# Mutational analysis of an antibody Fv modelled against a bacterial SMI1/KNR4 family protein

The starting design was an antibody Fv whose heavy chain sat over an acidic loop of the target, a bacterial SMI1/KNR4 family protein. All structures and mutational effects were inferred from computed predictions, and none was measured.

Target sequence: MKLLNAKELYDTFEYPESFQKVVELNLIDYDLWYLMSNEQVLTRIEGLKNRYPNRKLIPFARRDDSDDIACFEIGKADKVEIIHDFTGVGYEQRKEFETFWDWFKSAIDEMVEYNE

Starting design: VH: DVQLQESGPSLVKPSQTLSLTCSVTGDTRKRVDWSWIRKFPGNRLEYMGYVSYIGFAHYNPSLKSRISITRDTSKNQYYLDLNSVTTEDTATYYCANYSLKYWGQGTLVTVSA VL: DIVLTQSPATLSVTPGNSVSLSCRASQSVGDELHWYQQKSHESPRLLIKYTSRLISGIPSRFRGRGRGTRFRLSINSVETEDFGMYFCQQVHEGQYTFGGGTKLEIK

Modelled complex:
Amino acid sequence: MKLLNAKELYDTFEYPESFQKVVELNLIDYDLWYLMSNEQVLTRIEGLKNRYPNRKLIPFARRDDSDDIACFEIGKADKVEIIHDFTGVGYEQRKEFETFWDWFKSAIDEMVEYNE
Amino acid sequence: DVQLQESGPSLVKPSQTLSLTCSVTGDTRKRVDWSWIRKFPGNRLEYMGYVSYIGFAHYNPSLKSRISITRDTSKNQYYLDLNSVTTEDTATYYCANYSLKYWGQGTLVTVSA
Amino acid sequence: DIVLTQSPATLSVTPGNSVSLSCRASQSVGDELHWYQQKSHESPRLLIKYTSRLISGIPSRFRGRGRGTRFRLSINSVETEDFGMYFCQQVHEGQYTFGGGTKLEIK
């Protein structure tokens, strides 16, 4: 999986090193959560700009059982925002993880719990 | 295993409300969205809408004036109400999860005088 | 509204031969297109999601490809169990629509 360059998303965005490491190790699919392809990211980011015009969200993971997506946000370093998409403005924010690793551990924990 | 079961009347008179229930068992996930789909005579499928786990419902625009999809999370049940039915609403009705991987067996509803 | 047009409406094939089914979208849906099979007296079964990702348990003779507005489902060496209806579905931007279906039948 090849990461998008910053000019294809937002001029000031850089993927966190933690996320880059996960992609480098080819850790893509966690059963419930999975990383979005570059095409999926590009398509979704345009929709997110329209639906949430006051936010600069970079989607990177999704799941097939709901409208939840995991996003980075400009100015928030490697924090992860859980967005429930296709809502009205102000109803989308579900949870914030302080780091990408915190989200990643949670995604793996959920995979384990679901398969127990 | 995840299992979905549709229930409700098999015959509804024109102008009445079609009401169906989807009962879900075997899924321990809390943040799951649920869908309703119907199949007309002649094998055409129509996606009717879904209700998200936060309670927002999303409807096919062609049905938006007549449709309601609601939920009771304590019973793990999901409901379809379709108002003012006509014979054109005769179809097999399915509930399914958001990704349409798990489907109920379907229930035929006939709208006839 | 995104309209999906499937062609042909009916496709007759002798078992052992290969077929290709077409789905065309009225506007770009990226890769957000899925394929379903429905046999007589059964619920629809998801075969492929996001254009080309084969669902676990679906035989490898099924293959999807395409992007944007043009998509195809291929079945290599059709088996008797493959006859039935095939539907494409787009899920672009929270708007879900099905194509009209292709009936795959024995020749």
């Amino acid at each position: 999986m090849k990461l998008l360059n910053a000019k294809e998303l937002y001029d000031t965005f850089e993927y966190p090193e933690s996320f880059q490491k996960v992609v480098e190790l080819n850790l893509i699919d966690y059963d419930l959560w999975y990383l979005m392809s570059n095409e999926q990211v590009l398509t979704r980011i345009e929709g997110l700009k329209n639906r949430y015009p006051n936010r600069k969200l970079i989607p990177f993971a999704r799941r097939d059982d709901s409208d939840d997506i995991a996003c980075f946000e400009i100015g928030k370093a490697d924090k992860v925002e859980i967005i429930h998409d296709f809502t009205g403005v102000g109803y989308e924010q579900r949870k914030e993880f302080e780091t990408f690793w915190d989200w990643f551990k949670s995604a793996i924990d959920e995979m384990v719990e679901y398969n127990e | 295993d995840v299992q979905l079961q549709e229930s409700g009347p098999s015959l509804v008179k024109p102008s009445q409300t079609l009401s169906l229930t989807c009962s879900v068992t075997g899924d321990t996930r809390k943040r799951v969205d649920w869908s309703w789909i119907r199949k007309f005579p002649g094998n055409r499928l129509e996606y009717m809408g879904y209700v998200s786990y936060i309670g927002f419902a999303h409807y096919n625009p062609s049905l938006k004036s007549r449709i309601s999809i609601t939920r009771d999370t304590s019973k793990n049940q999901y409901y379809l109400d379709l108002n003012s039915v006509t014979t054109e609403d005769t179809a097999t009705y399915y509930c399914a999860n958001y990704s349409l991987k798990y489907w109920g067996q379907g229930t035929l509803v006939t709208v006839s005088a | 509204d995104i309209v999906l047009t499937q062609s042909p409406a009916t496709l007759s094939v002798t078992p052992g031969n290969s077929v290709s089914l077409s789905c065309r979208a009225s506007q770009s849906v990226g890769d957000e297109l899925h394929w379903y099979q429905q046999k007589s007296h059964e619920s629809p079964r998801l075969l492929i999601k996001y254009t080309s990702r084969l669902i676990s348990g679906i035989p490898s003779r099924f293959r999807g490809r395409g992007r944007g507005t043009r998509f195809r489902l291929s079945i290599n060496s059709v088996e008797t169990e493959d006859f039935g209806m095939y539907f494409c579905q787009q899920v672009h931007e929270g708007q879900y629509t099905f194509g009209g279906g292709t009936k795959l039948e024995i020749k």

Numbering is sequential along each chain. Binder residues are marked heavy or light, and unmarked residues belong to the target.

The three heavy CDRs surrounded the loop from Asp64 to Asp67, and CDR-H2 also covered Asp68, His84, Phe86, Thr87 and Arg94. The light chain formed salt bridges with Asp29, Arg51 and Asp64. Each step was compared with the template, the best design up to that point.

## Step 1

Heavy His58Leu rendered the binder more potent in the prediction. Both side chains packed against Phe86 from CDR-H2, but nonpolar leucine plausibly suited the phenyl ring better than histidine did. Elsewhere, heavy Arg31 gained a salt bridge with Asp68, heavy Asp33 a hydrogen bond to His84, and heavy Tyr50 packing against His84. The variant became the template.

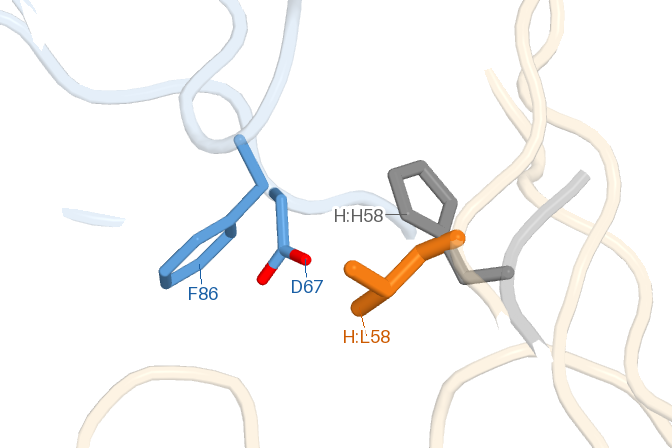
Heavy His58Leu is shown near Asp67 and Phe86, with the old side chain gray, the new one orange and target residues blue. In every panel, a dashed line is a polar contact in that particular model; some don't hold up in repeat predictions, and the text doesn't count them.

## Step 2

In this model, heavy Ser99Asn appeared to leave the binder worse at binding the target. The CDR-H3 serine had packed against Asp64. Asparagine did too, adding a hydrogen bond to that residue's backbone, and light Lys49 also gained packing there. These contacts did not explain the decline, and the template was kept.

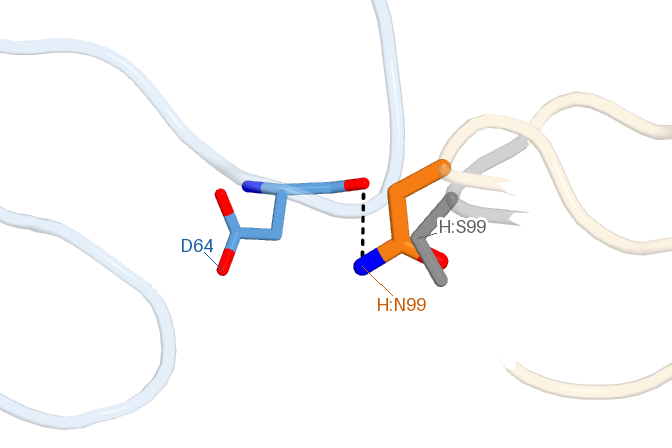
Heavy Ser99Asn is shown beside Asp64.

## Step 3

The predicted effect of heavy Ile54Pro + light Glu32Lys was, in short, far worse binding. Heavy Ile54 had rested on His84 and Arg94, while light Glu32 had formed a salt bridge with Arg62. The variant could not be placed on the target with confidence. Proline may have distorted CDR-H2, or lysine may have repelled Arg62, but the two could not be separated. Neither was retained.

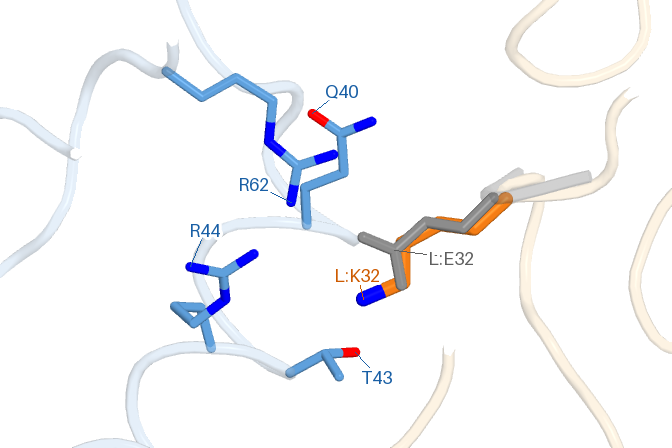
Light Glu32Lys is shown near Gln40, Thr43, Arg44 and Arg62, with the variant laid onto the template's pose.

## Step 4

For the heavy Tyr98His + light Tyr50Phe variant, the interface was predicted to bind better. In CDR-H3, the smaller histidine kept the hydrogen bond to Asp67 and the packing along Asp64, Asp65 and Ser66, giving up only packing on Asp67. In CDR-L2, phenylalanine still lay against Tyr34 and Arg62 but lacked the hydroxyl that had bonded to both.

Those bonds were evidently dispensable in this pairing, although the contacts did not reveal which mutation brought the gain. Both entered the template.

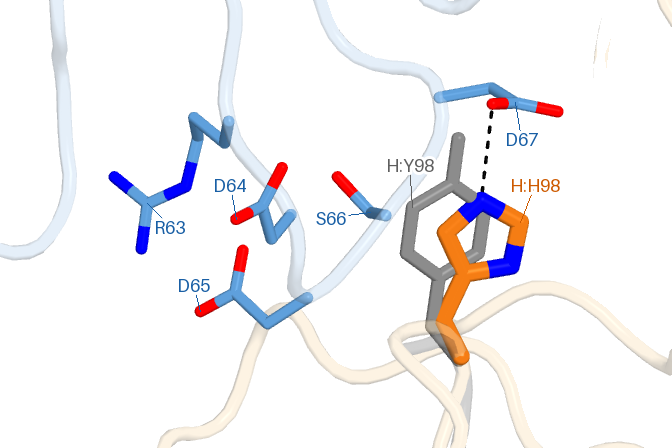
Heavy Tyr98His is shown along the loop from Arg63 to Asp67.

## Step 5

Heavy Tyr53Phe rendered the modelled binder far less potent. The CDR-H2 ring still packed against Ser66, Asp68 and His84, but its hydrogen bond to Asp68 was gone. Heavy Asp33 and heavy Tyr50 also lost contacts with His84. Since only a hydroxyl had been removed, its bond to the carboxylate was probably important, and covering Asp68 without a donor may have been costly. The tyrosine stayed.

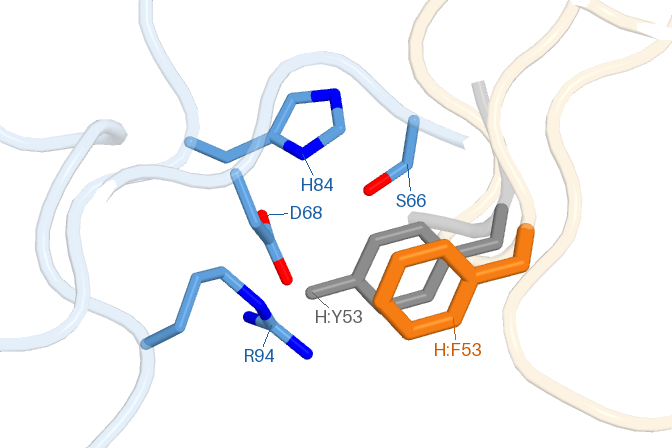
Heavy Tyr53Phe is shown with Ser66, Asp68, His84 and Arg94.

## Step 6

In this model, heavy Ser99Gly + light Glu93Leu appeared to weaken binding greatly. Glycine preserved the backbone hydrogen bond with Asp64 but lost the side-chain packing. In CDR-L3, leucine still met Thr43 but could not replace the glutamate's salt bridges with Arg44 and Arg51. Leaving these helical arginines without that partner was a likely cause, though it was not tested alone. The template was unchanged.

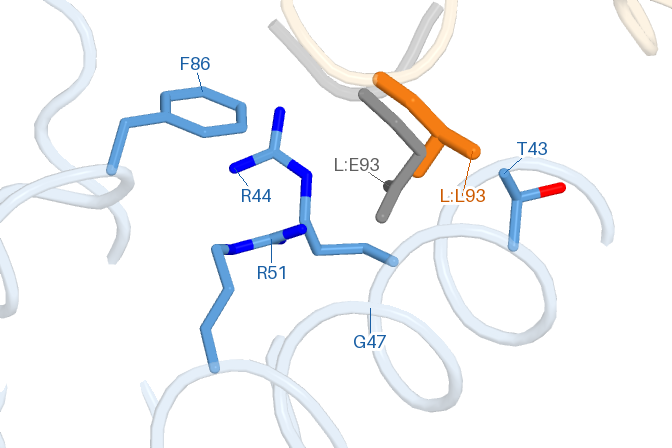
Light Glu93Leu is shown facing Thr43, Arg44, Gly47, Arg51 and Phe86.

## Step 7

In a word, heavy Val32Gly was predicted to be neutral. The CDR-H1 valine had only grazed Asp65, as did glycine, so the side chain probably contributed little. The His84 contacts of heavy Asp33 and heavy Tyr50 disappeared here too, suggesting that their loss alone had not caused the decline in step 5. Valine was retained.

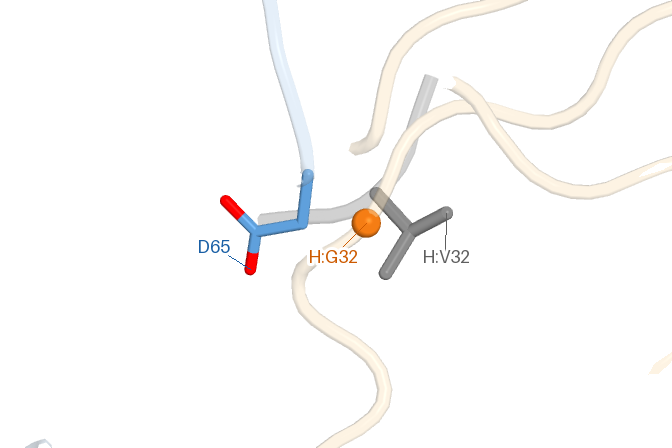
Heavy Val32Gly is shown near Asp65.

## Step 8

For the heavy Leu58Glu + light Phe50Asn variant, the computed interface bound far worse. Glutamate scarcely reached Phe86, where leucine had packed. Asparagine gave up the ring's packing on Tyr34 and Arg62 and merely brushed Tyr34 and Gln40. Each mutation replaced a nonpolar contact surface with a polar group, so either could have been responsible. Both were discarded.

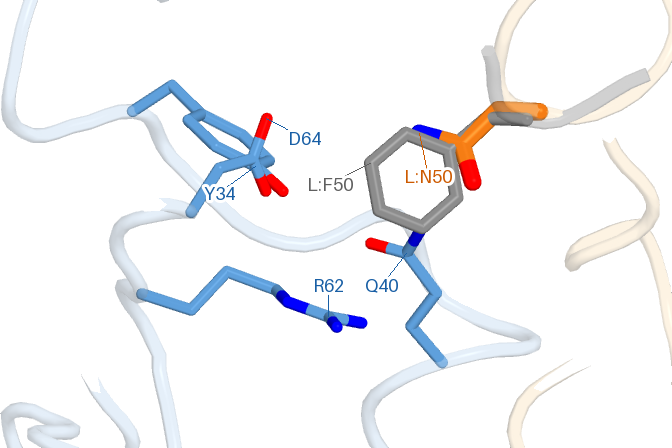
Light Phe50Asn is shown with Tyr34, Gln40, Arg62 and Asp64.

## Step 9

Heavy Tyr50Phe + heavy Ser52Thr rendered the binder far less potent in the model. The CDR-H2 tyrosine had donated a hydrogen bond to Asp67 and packed against Asp67 and His84, whereas phenylalanine made only slight contact with Asp67. Threonine packed on His84 as serine had. The missing hydroxyl was the more visible defect, but a cost from threonine's extra methyl group could not be excluded. The template stood.

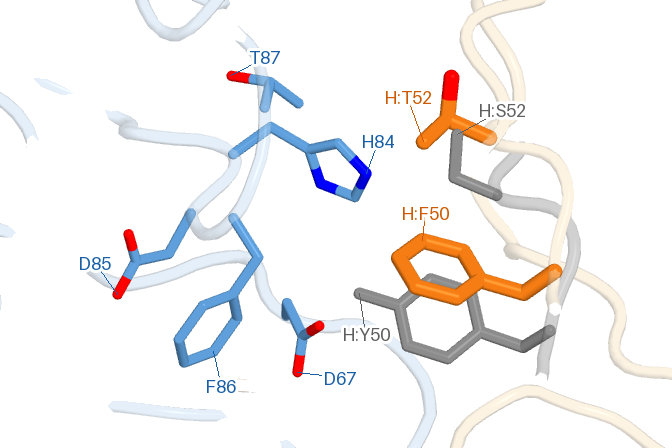
Heavy Tyr50Phe + heavy Ser52Thr is shown with Asp67 and the stretch from His84 to Thr87.

## Step 10

In this model, heavy Ile54Arg + light Glu93Asp appeared to leave the binder far worse at binding. The new arginine lost isoleucine's packing on His84 and brought a positive charge close to Arg94. Aspartate, one methylene shorter than glutamate, no longer paired with Arg44 or Arg51, although light Glu32 picked up Arg44. Repulsion and insufficient reach were both plausible causes. Neither mutation was kept.

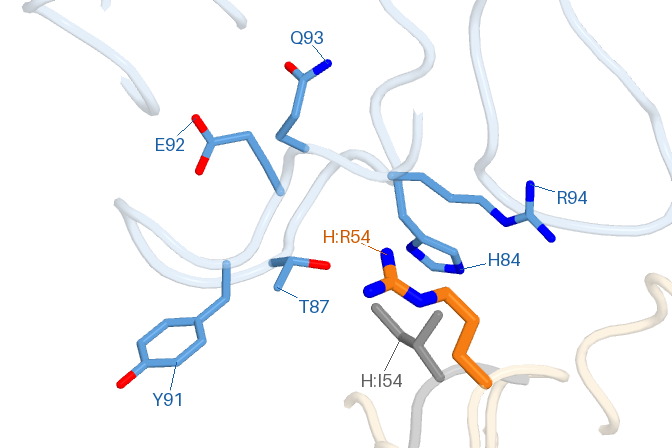
Heavy Ile54Arg is shown with His84, Thr87, Tyr91 and Arg94.

## Step 11

The prediction for heavy Tyr50Phe + heavy Tyr102Glu was, in a word, worse. Phenylalanine again lost the hydrogen bond to Asp67 and the packing on Asp67 and His84. At heavy position 102, in CDR-H3, both side chains lay only marginally against Tyr114. A second decline with a different partner mutation strengthened the case for the heavy Tyr50 hydroxyl without isolating it. The template was kept.

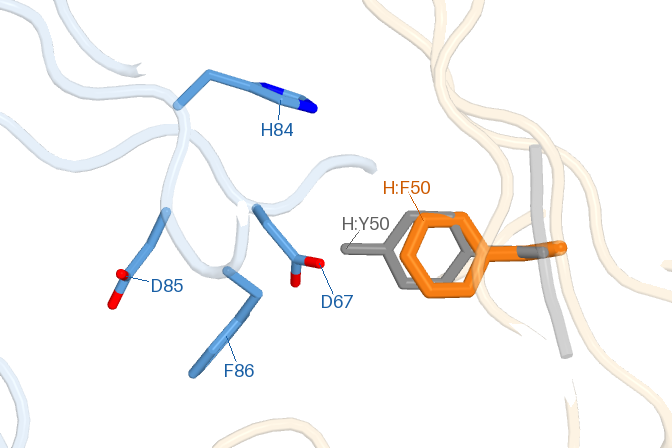
Heavy Tyr50Phe is shown with Asp67, His84, Asp85 and Phe86.

## Step 12

For the heavy Arg31Glu variant, the interface was predicted to bind about as before. The CDR-H1 arginine had paired with Asp68 while lying near the like-charged Arg63. Glutamate paired with Lys95 while lying near the like-charged Asp68. This mixed patch seemed to offer either charge one attraction and one repulsion. Arginine remained in the template.

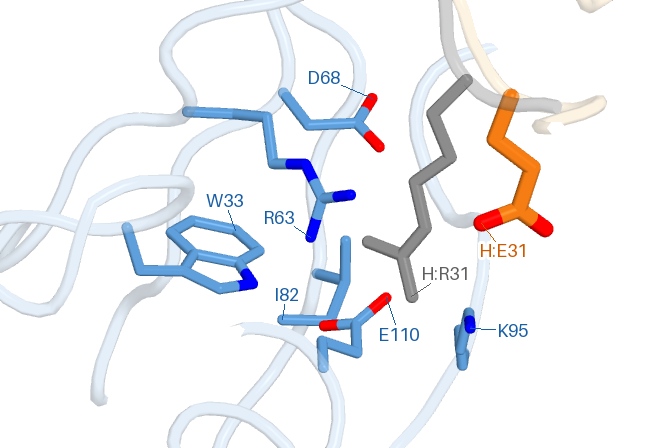
Heavy Arg31Glu is shown among Arg63, Asp68, Lys95 and Glu110.

## Step 13

Heavy Ile54Ser + heavy Ser99Gly rendered the modelled binder neither appreciably more nor less potent. The new serine exchanged packing on His84 and Arg94 for a hydrogen bond to Arg94, while heavy Tyr50 and heavy Ser52 switched from packing on His84 to hydrogen bonding with it. Polar contacts may thus have offset the lost packing.

Glycine again kept the backbone bond with Asp64, and its tolerance here pointed toward light Glu93Leu as the main liability in step 6. The pair was not adopted.

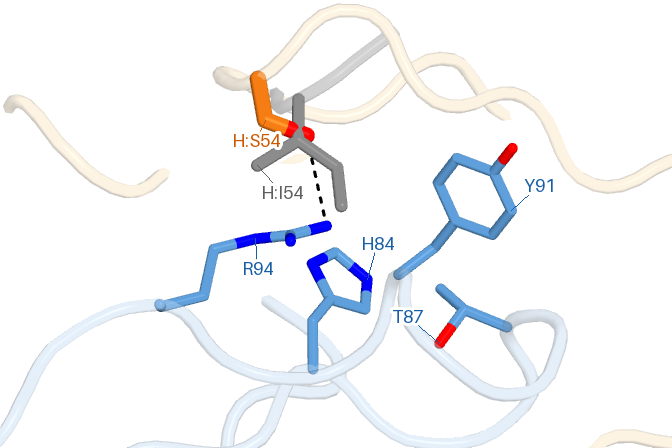
Heavy Ile54Ser is shown with His84, Thr87, Tyr91 and Arg94.

## Step 14

In this model, heavy Asp33Ile + heavy Tyr53Trp appeared to impair binding severely. Isoleucine retained the backbone bond with Asp65 and the packing on Ser66, but lost aspartate's hydrogen bonds to His84 and the Asp67 backbone. The bulkier tryptophan packed only on Ser66 and made no bond to Asp68. That loss echoed step 5, although isoleucine may have shared the blame. Both were rejected.

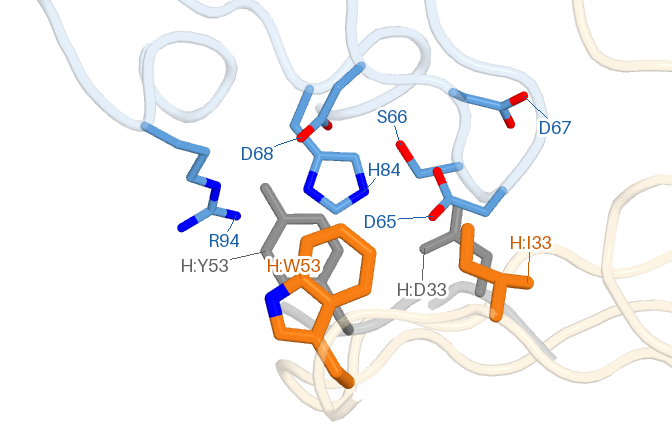
Heavy Asp33Ile + heavy Tyr53Trp is shown with Asp65 through Asp68, His84 and Arg94.

## Step 15

Heavy Val32Ala + light Arg53Ser could be summed up as neutral in the prediction. Alanine, like valine, hardly met Asp65. In CDR-L2, serine lost the arginine's salt bridge with Asp29 and found no stable replacement. That bridge probably added little, as is common for ion pairs exposed to solvent. The template did not change.

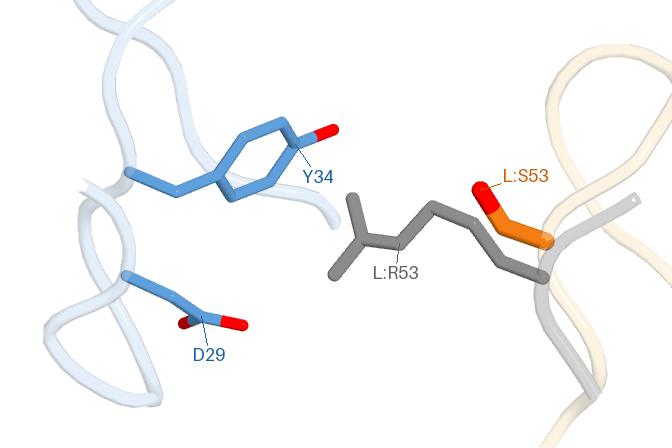
Light Arg53Ser is shown near Asp29 and Tyr34.

## Step 16

For the heavy Asp33Thr variant, the computed interface bound essentially no differently. Threonine kept the backbone bond with Asp65 but lost the packing on Ser66 and the bonds to His84 and the Asp67 backbone. Removing a negative charge beside Asp67 may have compensated, as may a new bond from heavy Ser52 to His84. The result made heavy Tyr53Trp the stronger suspect in step 14. Aspartate was retained.

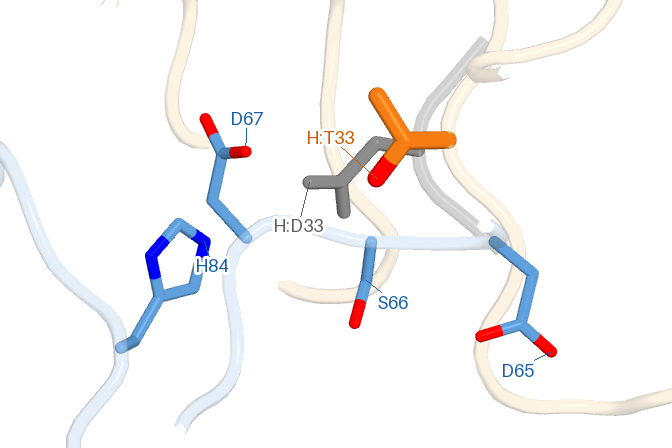
Heavy Asp33Thr is shown with Asp65, Ser66, Asp67 and His84.

## Step 17

Heavy Ile54Phe + light Arg53Lys rendered the binder more potent in the prediction. Phenylalanine packed on His84 and Arg94, as isoleucine had, and its flat ring may have better suited the imidazole and guanidinium groups. Lysine lost the Asp29 salt bridge and made no persistent contact, consistent with that bridge being dispensable. The ring was the likelier source of the gain, but it was not tested alone. Both mutations were carried forward.

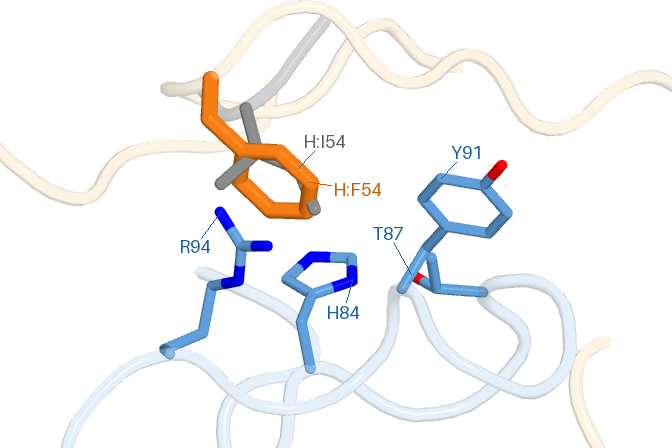
Heavy Ile54Phe is shown with His84, Thr87, Tyr91 and Arg94.

## The best design

The best design combined heavy Ile54Phe + heavy His58Leu + heavy Tyr98His + light Tyr50Phe + light Arg53Lys. Its interface was modelled with confidence, and it was predicted to bind far better than the starting design.

Final design: VH: DVQLQESGPSLVKPSQTLSLTCSVTGDTRKRVDWSWIRKFPGNRLEYMGYVSYFGFALYNPSLKSRISITRDTSKNQYYLDLNSVTTEDTATYYCANHSLKYWGQGTLVTVSA VL: DIVLTQSPATLSVTPGNSVSLSCRASQSVGDELHWYQQKSHESPRLLIKFTSKLISGIPSRFRGRGRGTRFRLSINSVETEDFGMYFCQQVHEGQYTFGGGTKLEIK

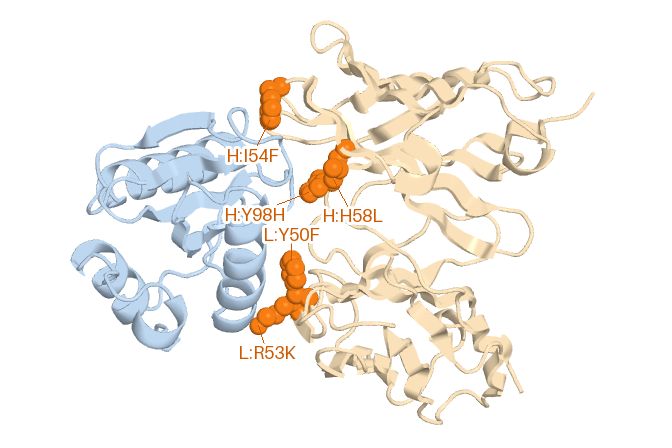
The whole final complex is shown with the target pale blue, the binder pale orange and side chains that differ from the start as orange spheres.

## What the predictions favored

At the target's acidic loop, the predictions favored hydrogen-bond donors: heavy Tyr53 for Asp68, and heavy Tyr50 and heavy His98 for Asp67. The evidence was most direct for heavy Tyr53. Heavy positions 33 and 99 supplied backbone bonds to Asp65 and Asp64, with aspartate or threonine accepted at the former and serine or glycine at the latter.

Around this polar centre, nonpolar packing was favored: heavy Leu58 on Phe86 and, on evidence from paired mutations, heavy Phe54 on His84 and Arg94 and light Phe50 on Arg62. Light Glu32 and light Glu93 served the target's arginines, with the latter apparently needing both its charge and its length. Heavy positions 31 and 32 and light position 53 were permissive.

The predictions argued against removing the hydroxyl from either CDR-H2 tyrosine and against asparagine at heavy position 99. With less certainty, they disfavored tryptophan at heavy position 53, proline at heavy position 54, polar replacements for heavy Leu58 or light Phe50, and positive charges facing Arg62 or Arg94.